# Designing a minibinder against TrmO

The target is the tRNA (N6-threonylcarbamoyladenosine(37)-N6)-methyltransferase TrmO from Bacteroidota, possibly a single domain of it. The site poses a problem of mixed chemistry: its strands and loops set aromatic rings among charged side chains, threonines and exposed backbone. A binder has to cover the rings without stranding the polar groups beside them.

Target sequence: MKLRYFFYFTFLFAMLNSIVYSQTMDSIVSYSPIGVFHTYYTSFTGAPRQGIQNPNTKGTIEIFDDYKEGLKYLSAFEYIIVLYHFNEVSGWDETIQPPGSDQSQEYGVFATRSPRRPNPIGFSIVKLEKIENGVLYVSGIDAFDNSPIIDIKPYLPSIDCIKSVQNNNAEVKFGHHDELFLNDSSFYR

Starting binder: MDEEIEELAEAAREGDVVRTSRAKNVILDEAMRRGGDESLFEAVAEVFERHGDAADDFRKEYFAQMVQAHLDVVGDSDGLRRALRALR

This 88-residue minibinder meets the target mainly through helices 2 and 4. All structures and changes in binding are computed, and none is confirmed by measurement. Each variant is built on the working design, the best so far, and compared with it.

## 1. Y62R and Q65T

Both mutations fall in helix 4. Binder Y62 hydrogen-bonds to the backbone of target H38 and lies against T39, K58 and G59. Binder Q65 rests on target Y40 and T57 and hydrogen-bonds to the backbone of N56 and K58.

Judged against the starting design, the pair greatly diminishes predicted binding, and no reliable complex emerges. Arginine may sit poorly beside target K58, and threonine is probably too short to replace glutamine's bonds.

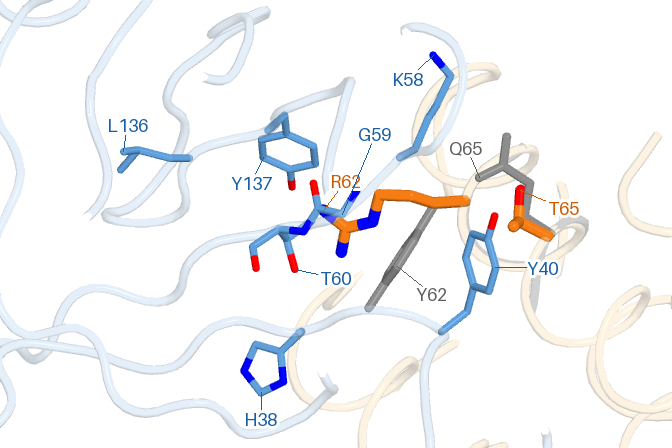
Y62R and Q65T laid onto the earlier pose near target H38, Y40 and K58, with old side chains gray, new ones orange and target residues blue. Each close-up shows one of several predicted models, with close polar atoms joined by dashes; the discussion ignores those that don't recur across predictions.

## 2. V17D and M66Y

Binder V17, in helix 2, touches target Y137, while M66, in helix 4, touches target Y40.

Predicted affinity goes down. D17 still meets Y137 and Y66 spreads onto target T39 and T42, but binder Y62 loses its backbone hydrogen bond. Burying a carboxylate against a ring could be costly, as could crowding from the new tyrosine.

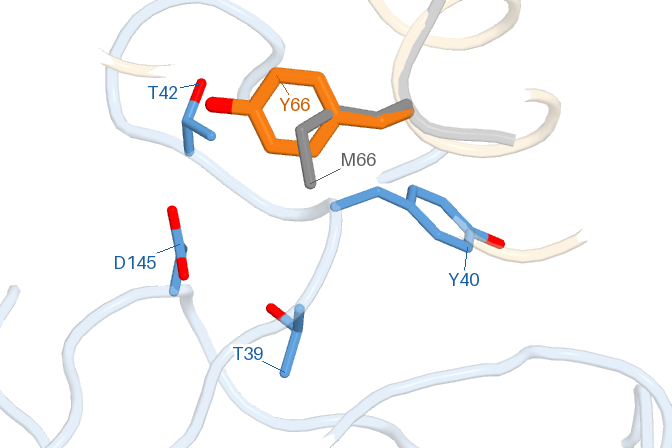
M66Y beside target T39, Y40 and T42.

## 3. F58W and E61N

In helix 4, binder F58 nestles among target K58, E129, Y137 and V138, and binder E61 leans on that same lysine.

The pair merits attention because it impairs modelled binding. W58 gains target T60 and a hydrogen bond to E129 but leaves V138, and binder V18 picks up target V135. N61 still touches the lysine, so losing a negative charge beside it is one possible cost.

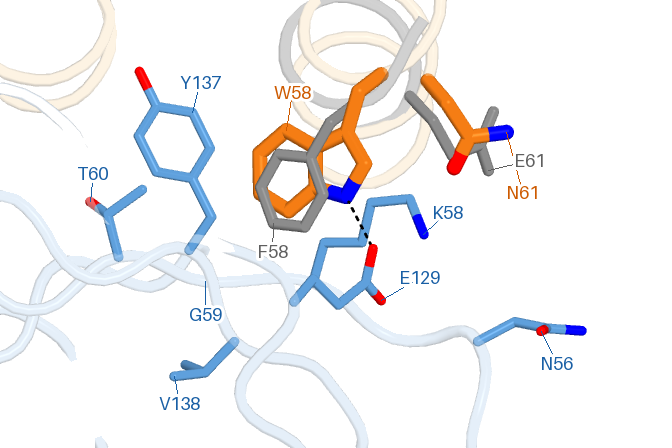
F58W and E61N with target K58, T60, E129 and Y137.

## 4. Y62F and Q65K

This variant removes the hydroxyl of binder Y62 and the amide of Q65, the groups that bond to the target's backbone at H38, N56 and K58.

The computed verdict is strongly destabilizing for binding, with no dependable pose. Lysine cannot accept a hydrogen bond as glutamine can, and it brings positive charge near target K58, though the two mutations cannot be separated here.

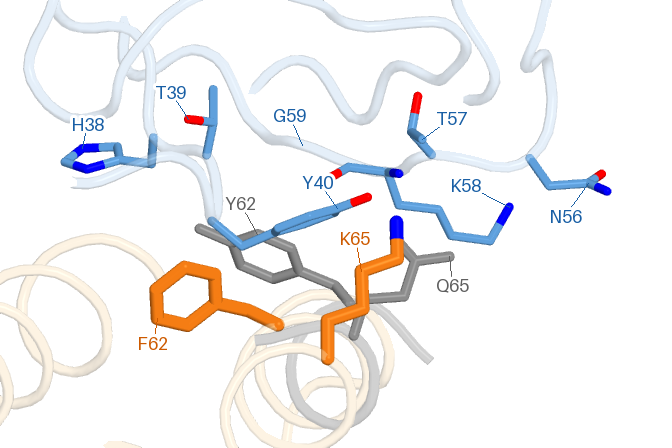
Y62F and Q65K placed on the earlier pose beside target H38, Y40, N56 and K58.

## 5. R59Q and Y62F

Binder R59, in helix 4, stacks against and hydrogen-bonds to target Y137, and forms a salt bridge with E132 close to the like-charged K130. Binder Y62 again gives up its bond to the target H38 backbone.

Against the working design, the pair improves predicted binding. Q59 keeps both interactions with Y137 while shedding the salt bridge and the repulsion. F62 contacts target H38, T39, K58, G59 and T60. Charge relief or better ring seating could explain the gain, and Q65K now looks the likelier problem in variant 4. Both mutations are carried forward.

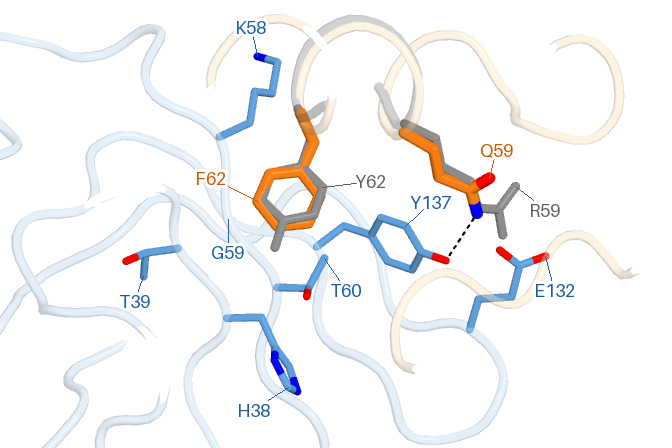
R59Q and Y62F among target H38, T60, E132 and Y137.

## 6. F62Y and M66R

The first mutation restores a hydroxyl to binder F62, which spans target H38, T39 and K58 through T60. The second replaces binder M66 on target Y40.

Expected affinity falls. Y62 hydrogen-bonds to target T60 but leaves H38 and T39, while R66 keeps Y40, bonds to the T39 backbone and pairs with D145. The new polar interactions may not repay the cost of stripping water from these groups.

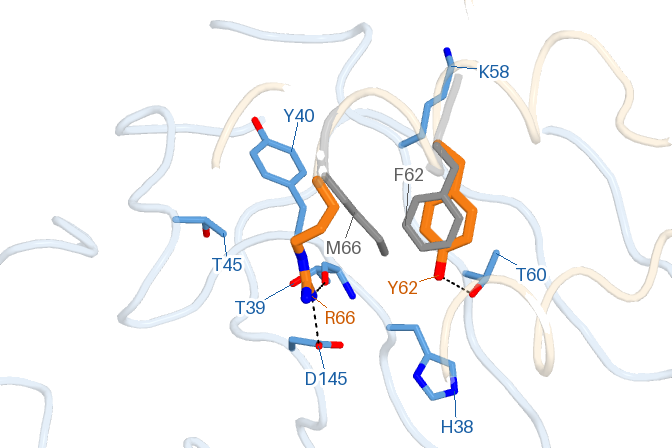
F62Y and M66R near target T39, Y40, T60 and D145.

## 7. F58Y and A69L

Binder F58 sits among target K58, E129, Y137 and V138. Farther along helix 4, the small A69 faces target Y40 and T45.

Together the mutations severely impair predicted binding, leaving the docking uncertain. Leucine may not fit where a methyl group did, or the added hydroxyl may lack a suitable partner.

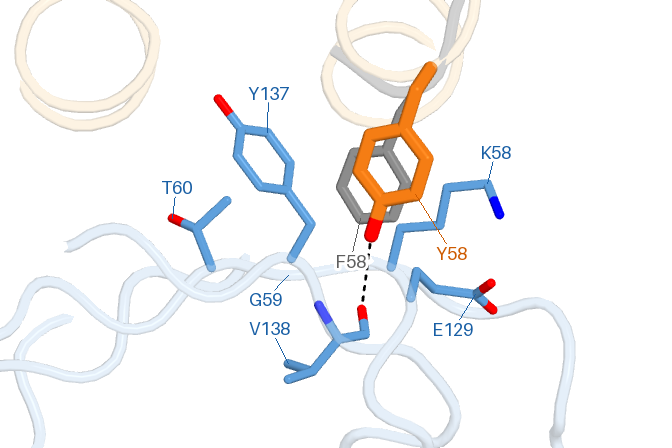
F58Y among target K58, E129, Y137 and V138.

## 8. D29N and Q65A

Binder D29, in helix 2, lies against target F44. Binder Q65 covers target Y40, T57 and K58 and bonds to the backbone of N56 and K58.

In the model, this variant is destabilizing for binding. N29 retains F44, but A65 reaches only Y40. Binder E61 gains a salt bridge to target K58, which apparently does not make up for the missing backbone bonds.

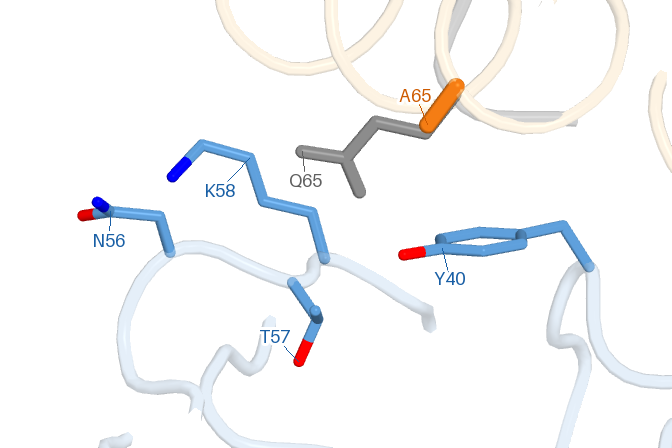
Q65A facing target Y40, N56, T57 and K58.

## 9. R22E and M66L

Binder R22, in helix 2, forms a salt bridge with target E62, and binder M66 rests on target Y40.

Compared with the working design, predicted binding is greatly diminished. L66 keeps its contact with Y40, whereas E22 places one carboxylate near another. Turning attraction into repulsion is the likeliest cause, although leucine's branching may contribute.

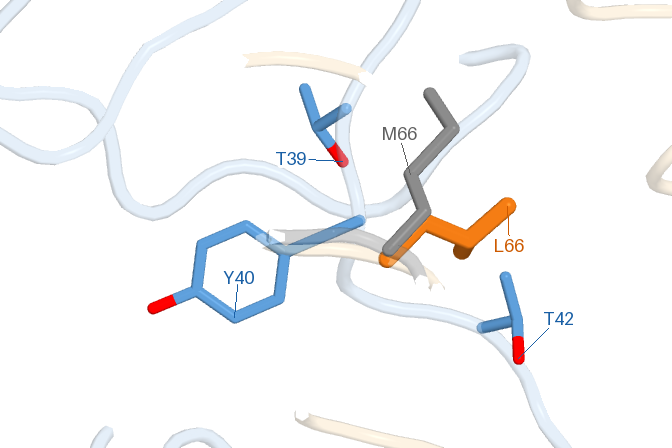
M66L next to target T39, Y40 and T42.

## 10. V17L and A69I

These mutations enlarge small nonpolar binder residues: V17 against target Y137, and A69 against target Y40 and T45.

Predicted affinity drops sharply, and the binder finds no trustworthy placement. Both variants that enlarge A69 end this way, which suggests a tight space there, though each carries another mutation.

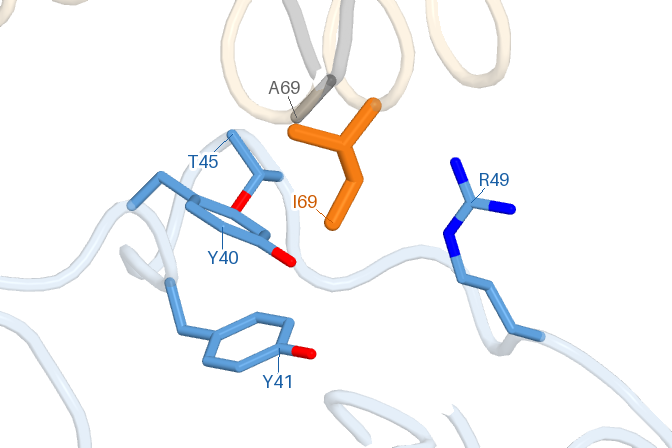
A69I near target Y40, Y41, T45 and R49.

## 11. R33M and Q65L

Binder R33, in helix 2, only grazes target F44. Binder Q65 combines contact with target Y40, T57 and K58 with its backbone hydrogen bonds.

This pair is instructive because it badly impairs computed binding. M33 remains peripheral, and L65 touches the same residues as glutamine but cannot make its bonds. Filling the space therefore seems insufficient, perhaps because leucine covers backbone groups without satisfying them.

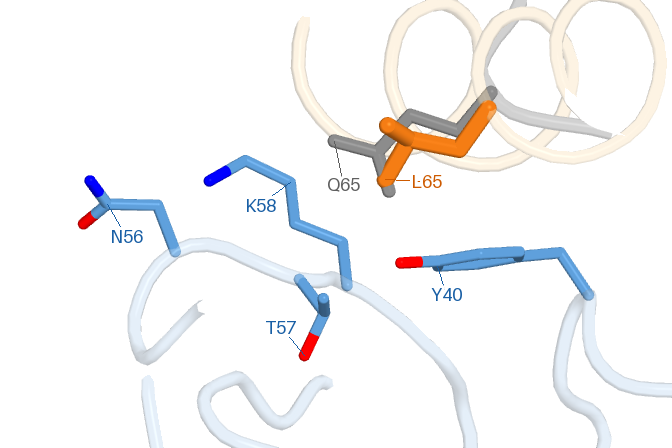
Q65L against target Y40, N56, T57 and K58.

## 12. R22Y and M32Q

Both mutations lie in helix 2, where binder R22 pairs with target E62 and M32 lies on target F44.

The prediction is that they destabilize binding. Y22 touches target H38 and hydrogen-bonds to E62, and Q32 stays on F44. A neutral bond may be a weak substitute for the salt bridge, and an amide a poorer partner for the phenyl ring.

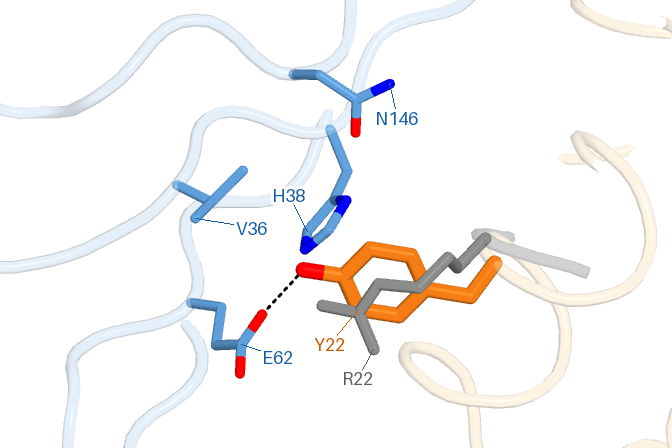
R22Y beside target H38 and E62.

## 13. M32I and F58W

Binder M32 contacts target F44, and binder F58 contacts target K58, E129, Y137 and V138.

Relative to the working design, predicted binding is essentially unchanged, so neither mutation is kept. I32 holds F44, and W58 again trades V138 for T60 and a bond to E129. Binder N25 and D29 gain hydrogen bonds to the target T39 backbone and T42, while binder F62 loses T39 and Q65 loses T57. These shifts may cancel.

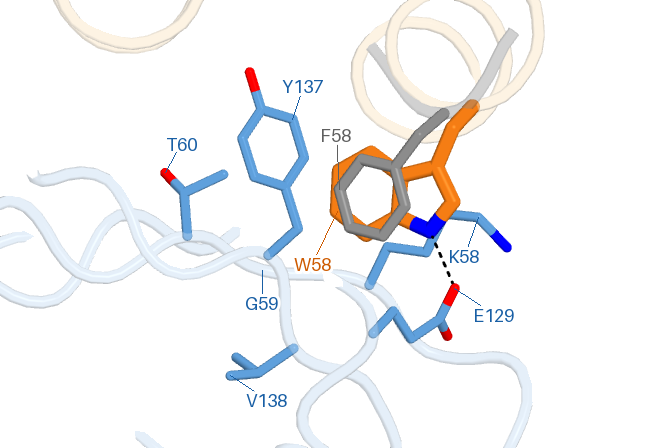
F58W with target K58, T60, E129 and Y137.

## 14. E4M and H70K

Binder E4, in helix 1, has no lasting contact with the target. Binder H70, in helix 4, touches target T45.

Modelled affinity falls steeply, and no convincing complex forms. The contacts do little to explain so large a loss. A compact ring may suit T45 better than a flexible cation, but an effect of E4M on the binder's fold is also possible.

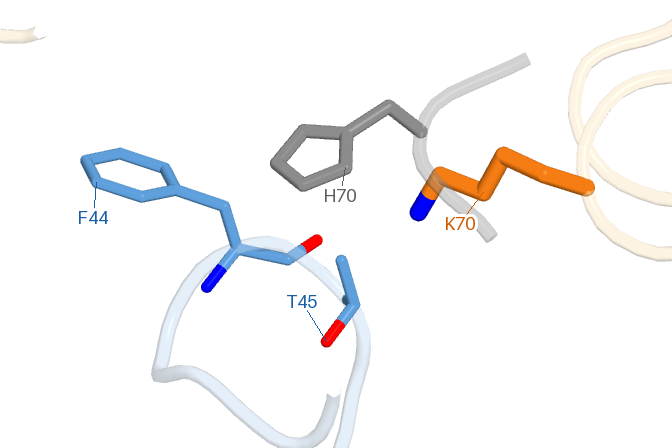
H70K laid onto the earlier pose near target F44 and T45.

## 15. M32I and F58L

Isoleucine again replaces binder M32 on target F44, while leucine replaces the F58 ring between target K58, E129, Y137 and V138.

The combination deserves a look because it severely impairs predicted binding, with no credible pose. It differs from variant 13 only at binder position 58, so leucine is markedly less favorable there than tryptophan. A broad, flat side chain is probably needed.

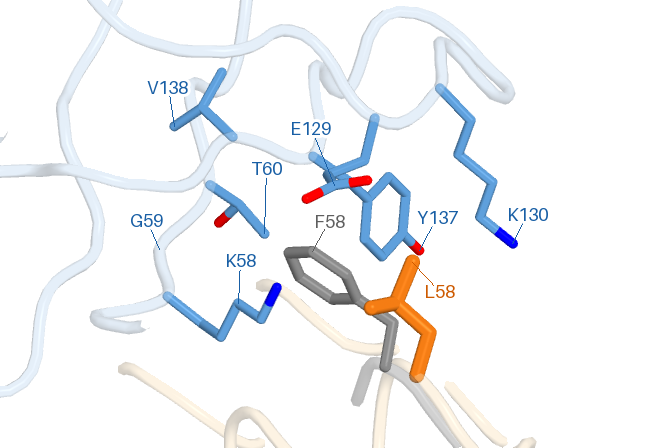
F58L among target K58, E129, Y137 and V138.

## 16. M32L and V73L

Binder M32 touches target F44, and V73, in helix 4, touches the adjacent target T45.

The computed verdict is about neutral for binding, and the working design stands. L32 keeps F44, L73 reaches both residues, and the hydrogen bonds from binder N25 and D29 seen in variant 13 reappear. This edge seems to accept different nonpolar shapes without rewarding them.

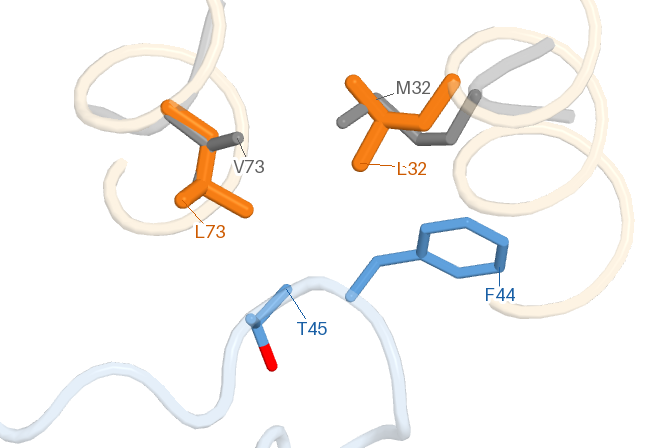
M32L and V73L beside target F44 and T45.

## 17. K24A and F63Y

Neither binder K24, in helix 2, nor F63, in helix 4, makes sustained contact with the target.

Judged against the working design, the pair greatly improves predicted binding, and both mutations are carried forward. The new residues also stay off the target. Binder V17 gains target T60, F62 loses H38, and N25 and D29 bond to the T39 backbone and T42. Those bonds also appear in the neutral variants, so the contacts do not explain the gain. A subtle change in how the helices sit together is plausible.

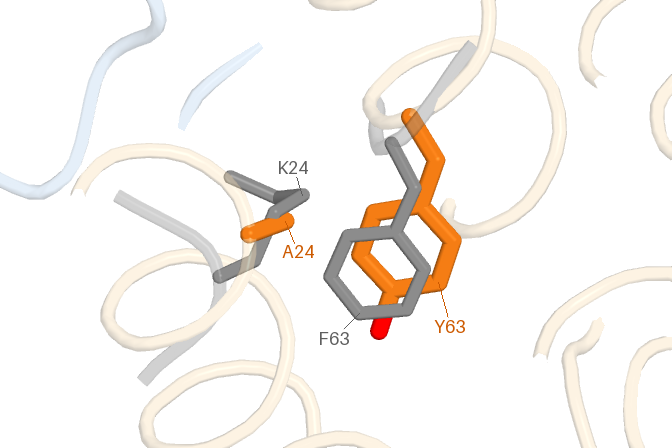
K24A and F63Y, with no target residue close enough to be drawn.

## 18. N25K and R33A

In helix 2, binder N25 hydrogen-bonds to target D145 and the T39 backbone, and R33 now rests on target F44.

Predicted affinity declines. K25 keeps the backbone bond and forms a salt bridge with D145, while A33 still touches F44. The contacts give no clear cause, though lysine costs more to desolvate and alanine offers the ring less surface.

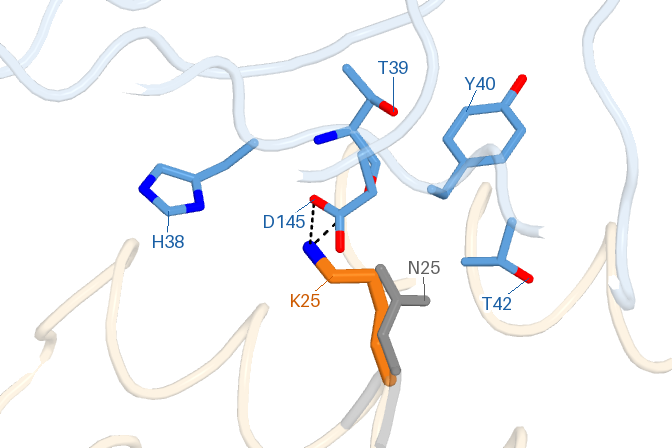
N25K near target T39, T42 and D145.

## What the target wants

The best design overall is variant 17, which carries K24A, R59Q, Y62F and F63Y. It has a confidently modelled interface and is predicted to bind far better than the start.

Final binder: MDEEIEELAEAAREGDVVRTSRAANVILDEAMRRGGDESLFEAVAEVFERHGDAADDFQKEFYAQMVQAHLDVVGDSDGLRRALRALR

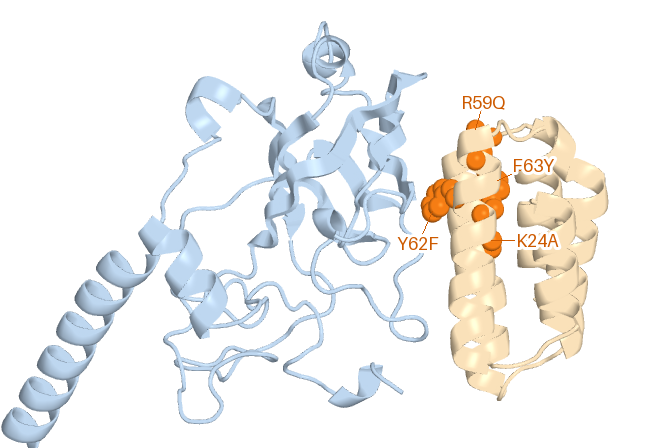
The final complex, with the target pale blue, the binder pale orange and the side chains that differ from the start as orange spheres.

Because mutations come in pairs, preferences at single positions are mostly inferences. On helix 4, the predictions favor phenylalanine at binder position 58, beside target Y137 and V138, with tryptophan tolerated in one setting. They favor Q59 with F62, the amide bonding to target Y137 and the ring covering T39, Y40 and K58 through T60. Binder Q65 appears central, since every variant that removes its backbone-binding amide fares worse. Around target Y40 and T45, they favor retaining binder M66, a small A69 and H70.

On helix 2, the predictions favor a compact, nonpolar V17 against target Y137, a positive R22 opposite target E62, and a neutral N25 bonding to target T39 and D145. Binder position 32 accepts several nonpolar side chains against target F44. Away from the interface, A24 and Y63 are favored together.

They disfavor an acid at binder position 22, leucine at 58, bulk at 69 and any of the tested replacements at 65. Extra salt bridges alone are a poor guide, as the variants that add them here are all predicted to bind less well.